# A minibinder across the strands and loops of a YceI-like protein

The binder covers a patch of β-strands, with their neighbouring loops and short helices, on a lipid/polyisoprenoid-binding YceI-like domain-containing protein from Cytophagales. This surface is largely polar, rich in threonine and glycine, with a few charged and hydrophobic side chains. The binder, an 85-residue minibinder, lays two helices against it.

Target sequence: MKKLVTTVAVCLSILFNVSAQGTTKTHTVTYTINNILELDFDNTTQNLAFTFAAANDFETGKTNASAAGLRVRSNKAWTVSVKANTANFAATAGGDANVTANKLSIRKNGTTTFIPLTTADQSLATGAKGGFGTNTFLIDYFANPGYIAPATYTLGVTFTVTAP

Starting binder sequence: SDLSVPQYEKMVSEIAKQRQDTQAQLNKVLEAEEAAGGEGPKAAQREARKRQLRQRQQQLFARTNEVEGKLRRAQFEEAQREHHQ

Here is the predicted structure of the unmutated complex.
């Protein structure tokens, strides 16, 4: 019994030593990849103004193509949603209080259909993971308030990026 | 001089595709620039290409506004005729 146990112990030691020889070494390299999700305006984006003066402006509205540039940085697929900040435009004294946000509409470049704004988020754009280069797009506005009282009207617009 | 609503709609759709294609080309240059850190032997070529593509975008932007305005006017006039016949 002692001789058999000693023989087994020596063989196990030899087996461990044999497995250690070789000309190749390995080690583990680990990347820890955190989430990244950013939405930004491009460098040329600024607040937008429309002027309504001629009758045709009131009758047919006005389009401003490429009114803003947006860019997304994400390591996941993403959605940009848009909403109006308030249900109505804010008006200076003498203006109409009931000019609803849906008198302003938005679209992504390369599409033809305008989305009337509401205070609820609506999908504007989607894309795959990538940096600001791949995920840059332009937006158009269509302003069509009709014949409203003379005043200055303002509306805030909020863009939000989400990812699963 | 005036086109029909469907003719203007076709023009809007064609311009929208050209704008999409131009943005896709610009995005390829921006992606290459990002990968190279804005440097390397092709930096000047990338800058020239960006200028060309942004110039094209400006032309398409102006054309979009013009054709959209004509489309909206044609739609308005069509609606007026239907109500007064």
């Amino acid at each position: 019994m002692k001789k058999l146990v000693t023989t087994v112990a020596v063989c196990l030691s030899i087996l461990f030593n044999v497995s250690a020889q070789g000309t190749t070494k390995t080690h583990t390299v680990t990347y820890t990849i955190n989430n990244i999700l950013e939405l930004d305006f491009d460098n040329t984006t600024q607040n937008l103004a429309f002027t309504f003066a001629a009758a045709n402006d009131f009758e047919t509205g006005k389009t401003n193509a490429s009114a803003a540039g947006l860019r997304v940085r994400s390591n996941k697929a993403w959605t940009v949603s848009v909403k109006a900040n308030t249900a109505n435009f804010a008006a200076t004294a003498g203006g109409d209080a009931n000019v609803t946000a849906n008198k302003l509409s938005i679209r992504k470049n390369g599409t033809t259909t305008f989305i009337p704004l509401t205070t609820a988020d609506q999908s504007l754009a989607t894309g795959a993971k990538g940096g600001f280069g791949t995920n840059t797009f332009l937006i158009d506005y269509f302003a069509n308030p009709g014949y409203i009282a003379p005043a200055t009207y303002t509306l805030g617009v909020t863009f939000t990026v989400t990812a699963p | 001089s005036d086109l029909s609503v469907p003719q203007y709609e076709k023009m809007v759709s064609e311009i929208a595709k050209q704008r999409q294609d131009t943005q896709a080309q610009l995005n390829k240059v921006l992606e290459a620039e990002e990968a190279a850190g804005g440097e390397g032997p092709k930096a000047a070529q990338r800058e020239a290409r960006k200028r060309q593509l942004r110039q094209r975008q400006q032309q398409l932007f102006a054309r979009t506004n013009e054709v959209e305005g004509k489309l909206r006017r044609a739609q308005f006039e069509e609606a007026q005729r239907e109500h007064h016949q």

Every structure and effect described here is computed rather than measured. Each mutant is made from, and compared with, the template, meaning the best design so far. Residues belong to the binder unless marked as the target's.

## Contacts along both helices

Q: Is Q20->R + E31->A, in the first helix, likely to hurt the interaction with the target?

A: No, it is predicted to help. Q20 only grazes target N109 and G110, whereas R20 rests against target G110 and hydrogen-bonds to its backbone. Position 31 stays at the fringe of target G133 and T134 with either side chain. Arginine's reach to the loop backbone is a plausible cause, but neither replacement is tested alone. Both enter the template.

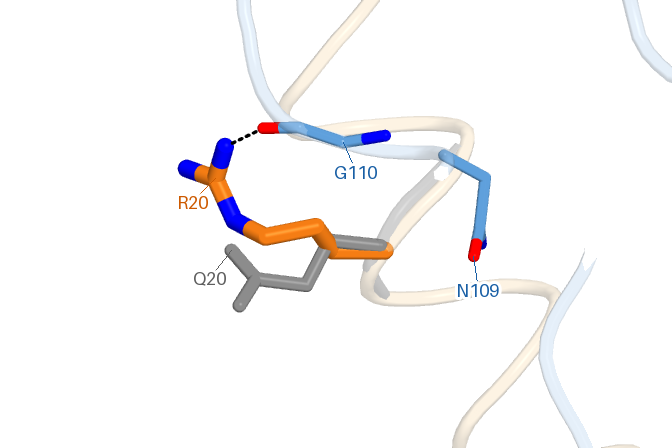
Q20->R beside target N109 and G110, with the old side chain in gray, the new one in orange and target residues in blue. These views use one predicted model apiece and draw its polar contacts as dashes; the description keeps to bonds found in a majority of the models.

Q: How would you characterise the impact of R72->N, in the second helix, on the bound state?

A: The modelled bound state is strongly destabilised. R72 lies against target T60 and F142, and with asparagine the binder can no longer be placed reliably. The short, polar amide probably covers too little of this partly hydrophobic patch. R72 stays.

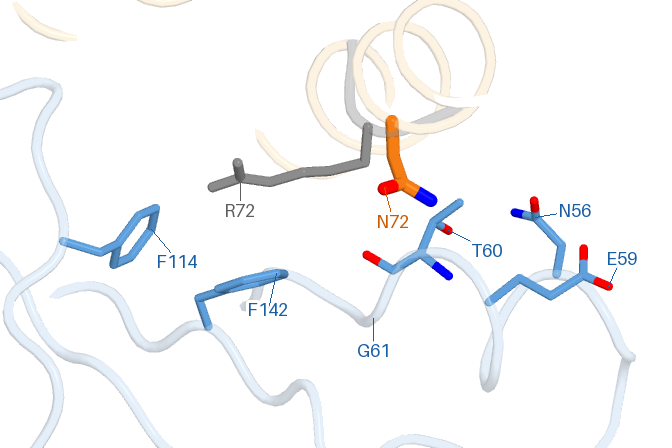
R72->N, overlaid on the template's pose, near target E59, T60 and F142.

Q: Does Q23->I, in the first helix, favour binding or disfavour it?

A: It heavily disfavours predicted binding. Q23 only brushes target N109, T136 and L138, yet the mutant has no dependable bound arrangement. Such light contacts do not explain so large a loss. The template keeps Q23.

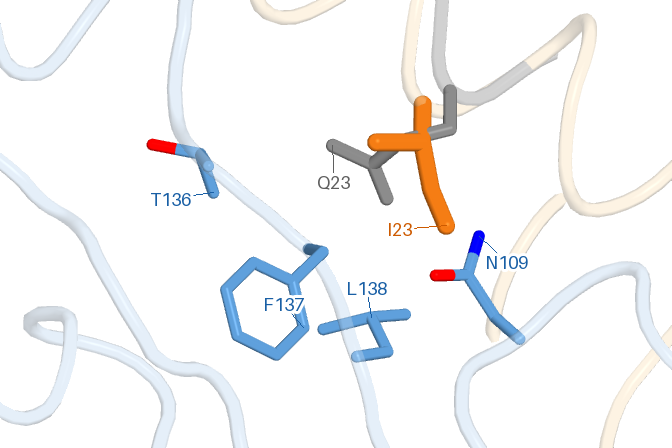
Q23->I, overlaid on the template's pose, near target N109, T136 and L138.

Q: Does the S13->E mutant still hold onto the target as well as before?

A: Yes, and it is expected to hold on better. In the first helix, serine and glutamate alike only skim target T112, so the contacts do not account for the gain. Glutamate's greater tendency to form helices may contribute. E13 joins the template.

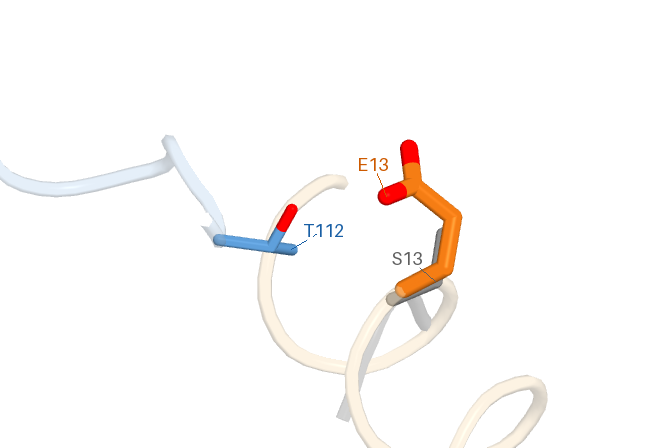
S13->E beside target T112.

## Around target R107

Q: Would you expect A16->V + E68->R to hurt the interaction?

A: Yes, the predicted harm is large. In the template, A16 of the first helix sits against target G110, while E68 of the second lies on target T63 and forms a salt bridge with target R107. The mutant cannot be positioned with confidence. Arginine would bring a like charge towards target R107, and valine could crowd the loop, but their effects cannot be separated here. Neither is kept.

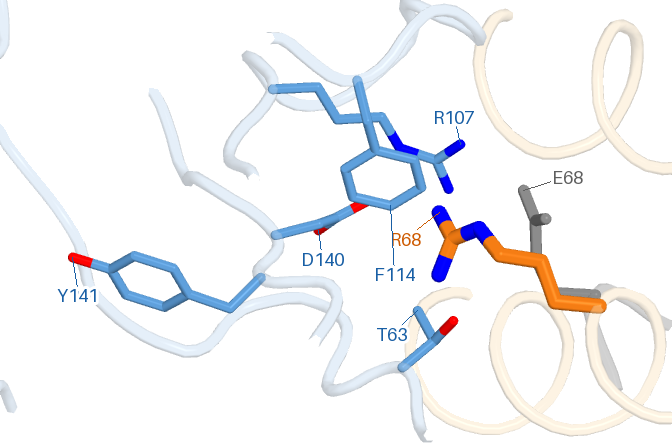
E68->R, overlaid on the template's pose, near target T63, R107 and D140.

Q: What does E68->D do to the bound state?

A: It greatly destabilises the computed bound state. Glutamate reaches both target T63 and R107, while aspartate yields no trustworthy placement. The charge is the same but the side chain is one carbon shorter, which suggests that the salt bridge depends on reach. E68 stays.

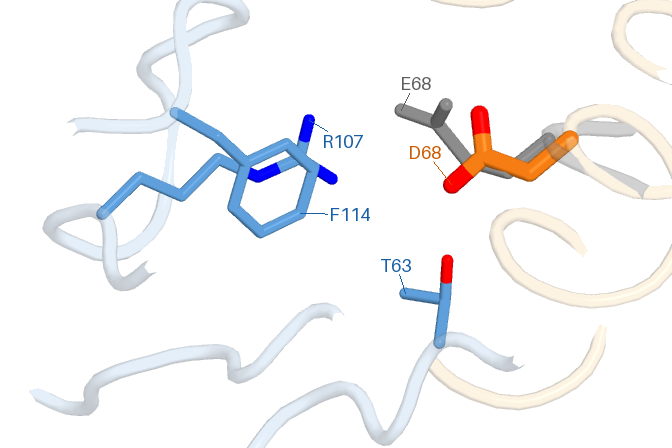
E68->D, overlaid on the template's pose, near target T63, R107 and F114.

Q: Is binding favoured or disfavoured by E68->S?

A: Strongly disfavoured, according to the prediction. The binder's position on the target becomes uncertain. Serine has no charge to pair with target R107 and little length to lay against target T63. Together with the aspartate result, this suggests that the site needs both features, and the template retains glutamate.

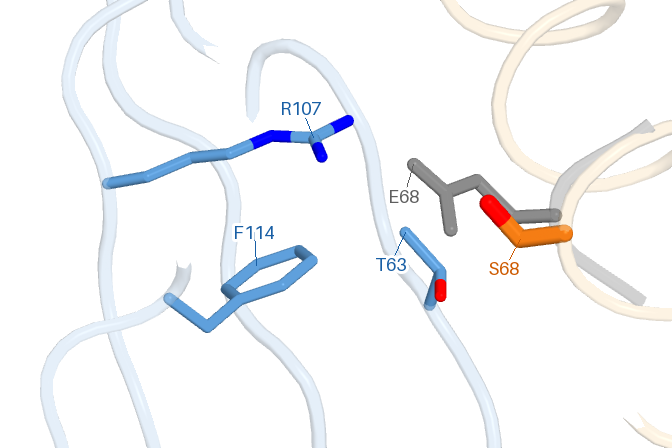
E68->S, overlaid on the template's pose, near target T63, R107 and F114.

## The threonines around the rim

Q: With N27->T in the first helix, does the binder hold on as well as before?

A: No, it is predicted to hold on far less well. N27 hydrogen-bonds to the backbone of target T134 and T136, and the mutant has no reliable pose. An asparagine amide can both donate and accept hydrogen bonds, which suits exposed backbone. Threonine's shorter, branched side chain probably cannot span the same partners. N27 stays.

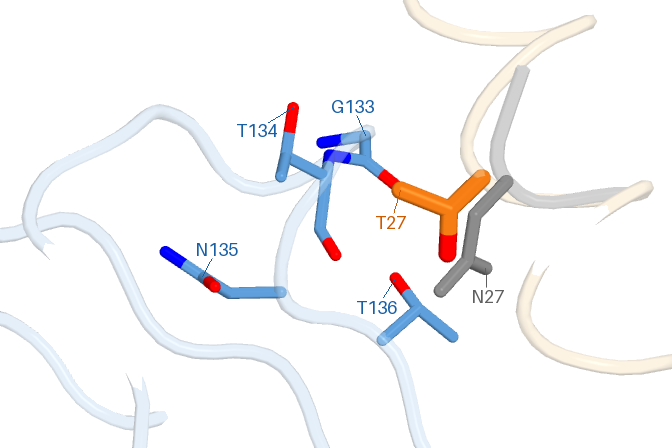
N27->T, overlaid on the template's pose, near target G133, T134 and T136.

Q: Could you tell me whether R72->Y is likely to hurt the interaction?

A: Yes, it is expected to hurt badly. In this template, R72 lies against target T60 and F142 and also hydrogen-bonds to target T63. With tyrosine, no convincing complex emerges. An aromatic ring might seem a good partner for phenylalanine, but this large, rigid one may not fit where arginine can bend. R72 is retained.

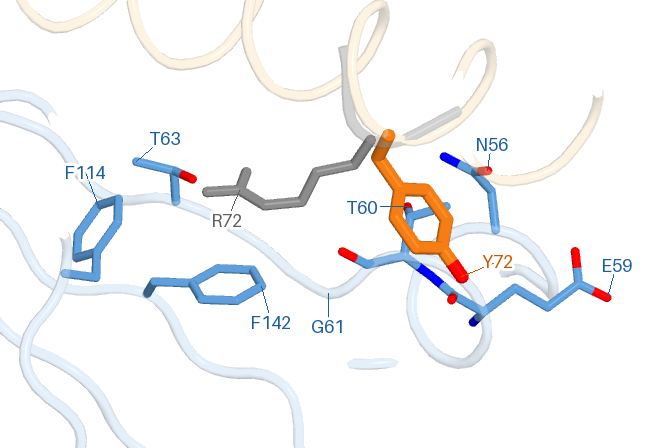
R72->Y, overlaid on the template's pose, near target T60, T63 and F142.

Q: How does V12->H, in the first helix, affect the bound state?

A: The modelled bound state is much less stable. V12 rests on target T112, and H12 keeps that contact while adding a hydrogen bond to target R107, so the contacts alone do not explain the loss. Histidine may disturb the arginine with which binder E68 pairs, or suit this spot less well than a compact hydrophobic group. V12 stays.

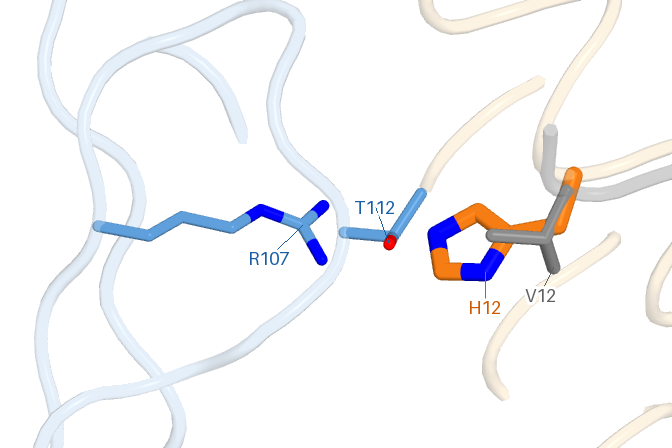
V12->H beside target R107 and T112.

## Target A65 and the stretch from G131 to L138

Q: Does F61->A, in the second helix, favour binding or disfavour it?

A: It strongly favours predicted binding. F61 lies across target A65, S66 and L138. A61 touches only target A65, and binder Q57 now settles against target L138. Removing the bulky ring may let the helix sit more comfortably on the target, even though position 61 itself touches less. A61 enters the template.

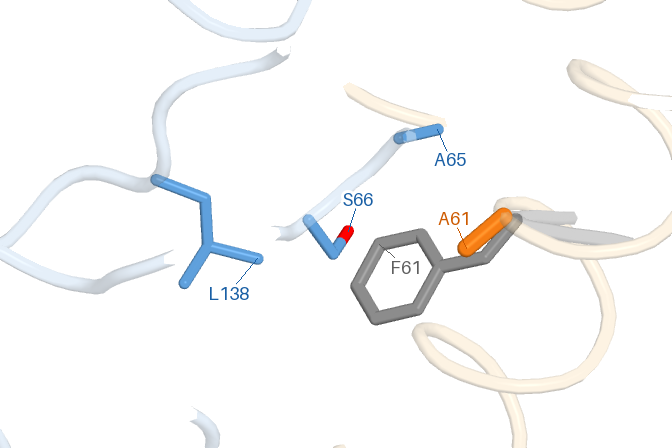
F61->A beside target A65, S66 and L138.

Q: Does the Q23->D + N65->Q mutant grip the target as well as the template does?

A: No, its predicted grip is weaker. In the current template Q23 hydrogen-bonds to the backbone of target T136, whereas D23 bonds to target N109 instead. On the second helix, Q65 keeps the bond that N65 makes to the backbone of target A65 and adds packing against target T63, N64 and A65. Elsewhere, L30 loses its contact with target T136, and E68 its contact with target T63. The helices may shift to accommodate the pair, though either replacement could be responsible. Neither is carried forward.

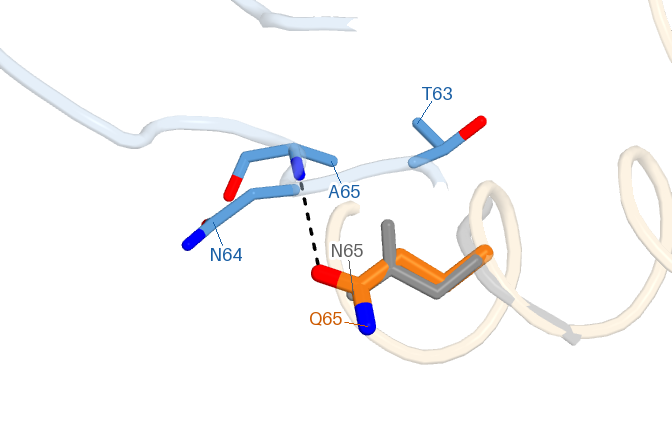
N65->Q beside target T63, N64 and A65.

Q: Is the interaction likely to suffer from N27->S + E34->Y, both in the first helix?

A: Yes, the computed loss is large. N27 bonds to the backbone of target T134 and T136, which S27 scarcely reaches. E34 lies against target G131 and bonds to the backbone of target F132 and G133, while Y34 merely leans on the latter two and bonds to target R71. Both positions thus give up backbone hydrogen bonds, a likely cause that agrees with the N27->T result, although each one's share is unknown. The template keeps N27 and E34.

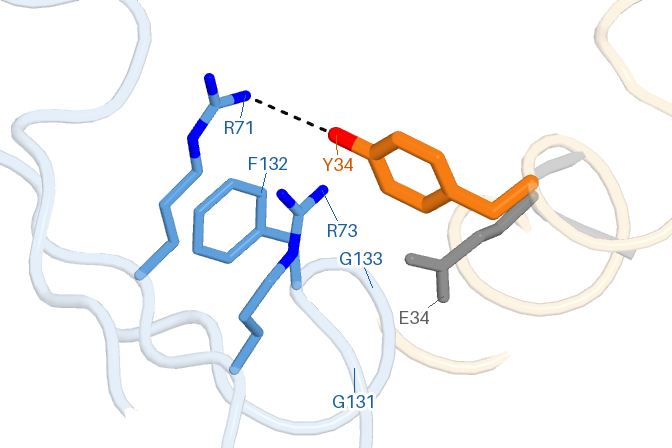
E34->Y beside target R71, G131, F132 and G133.

## The second helix along target E59 to S66

Q: How would you describe the effect of R72->H on the bound state?

A: Its predicted stability is about the same. H72 keeps the packing against target T60 and F142 but lacks arginine's hydrogen bonds to target T63 and the backbone of target T60. Packing may therefore matter more here than those bonds, with histidine offering more surface than asparagine and less bulk than tyrosine. Those two mutants come from templates without A61, however, so the comparison is imperfect. R72 stays.

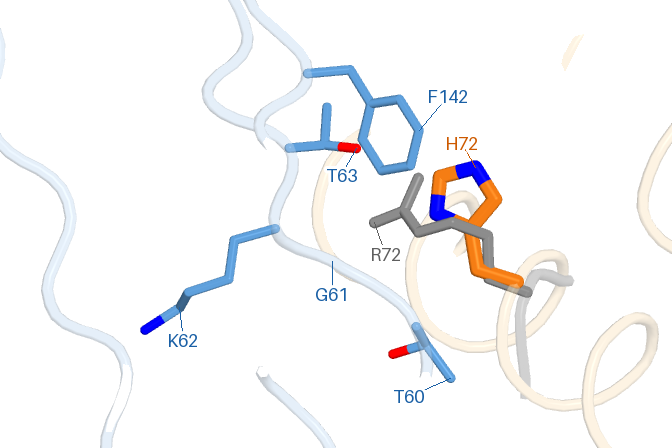
R72->H beside target T60, T63 and F142.

Q: Does A61->Q work for binding or against it?

A: Against it, in the prediction. Q61 keeps alanine's contact with target A65, adds a hydrogen bond to that residue's backbone and reaches target S66. Meanwhile, Q57 loses its packing against target L138, as does L30 against target T136. As with phenylalanine, a larger side chain seems to gain local contacts at the expense of the fit elsewhere. A61 is kept.

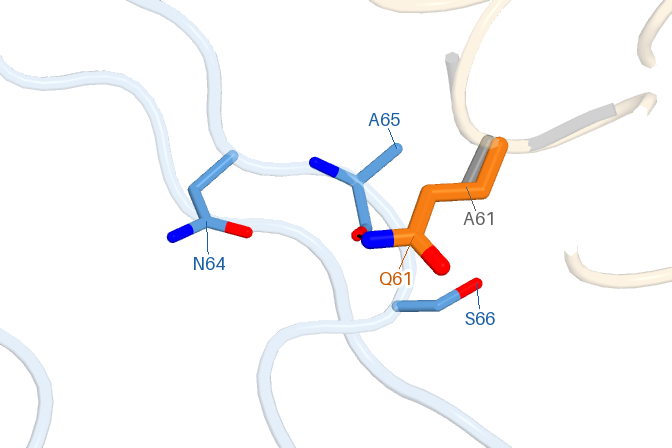
A61->Q beside target N64, A65 and S66.

Q: Does the F76->Y mutant still hold onto the target as well as before?

A: Yes, it is expected to hold on about as well. Both rings rest on target E59 and T60, and the added hydroxyl gains no evident partner. The template keeps F76.

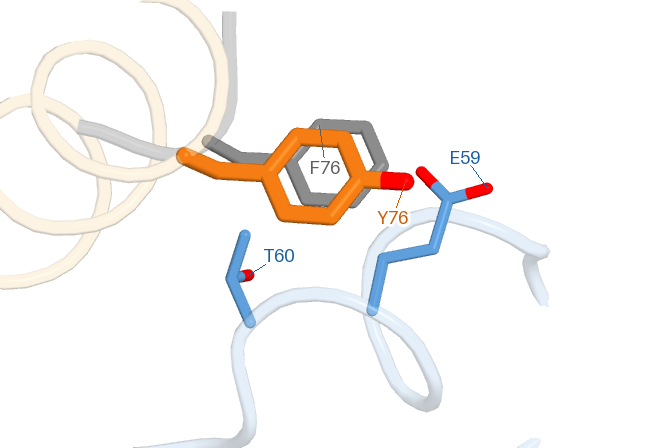
F76->Y beside target E59 and T60.

## The interface as a whole

The best design of the series carries S13->E + Q20->R + E31->A + F61->A. Its predicted binding is far better than that of the starting design, and its interface is modelled with confidence.

Final binder sequence: SDLSVPQYEKMVEEIAKQRRDTQAQLNKVLAAEEAAGGEGPKAAQREARKRQLRQRQQQLAARTNEVEGKLRRAQFEEAQREHHQ

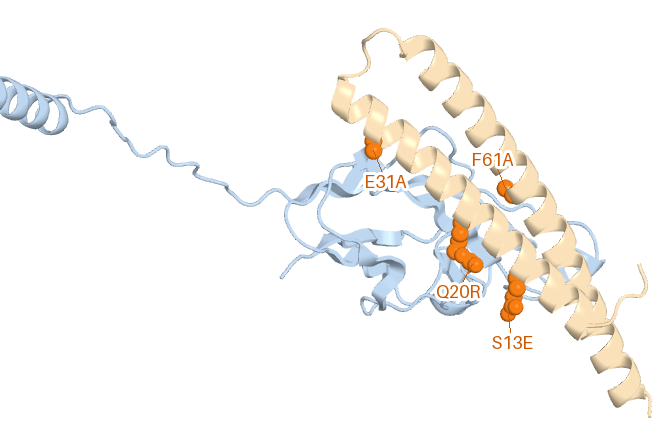
The whole final complex, with the target in pale blue, the binder in pale orange and the side chains that differ from the start as orange spheres.

Along the first helix, the predictions favour polar side chains that reach the target's backbone: R20 to target G110, Q23 to target T136, N27 to target T134 and T136, and E34 to target F132 and G133. The evidence for R20 and E34, like that for A31, comes only from paired replacements. Compact V12 suits target T112, and glutamate is preferred to serine at position 13. A16 against target G110 and the salt bridge from R19 to target D140 persist, though neither is tested alone.

Along the second helix, the predictions favour a full-length glutamate at position 68 facing target R107, and a small side chain at position 61 over target A65. Position 72 does best with a residue that fits against target T60 and F142, either arginine or, in the final template, histidine. Phenylalanine and tyrosine serve about equally at position 76.

The predictions argue against shortening E68 or N27, and against isoleucine at position 23, histidine at 12, asparagine or tyrosine at 72, and bulk at 61. On this surface they favour side chains that let both helices keep their fit over those that simply add a local contact.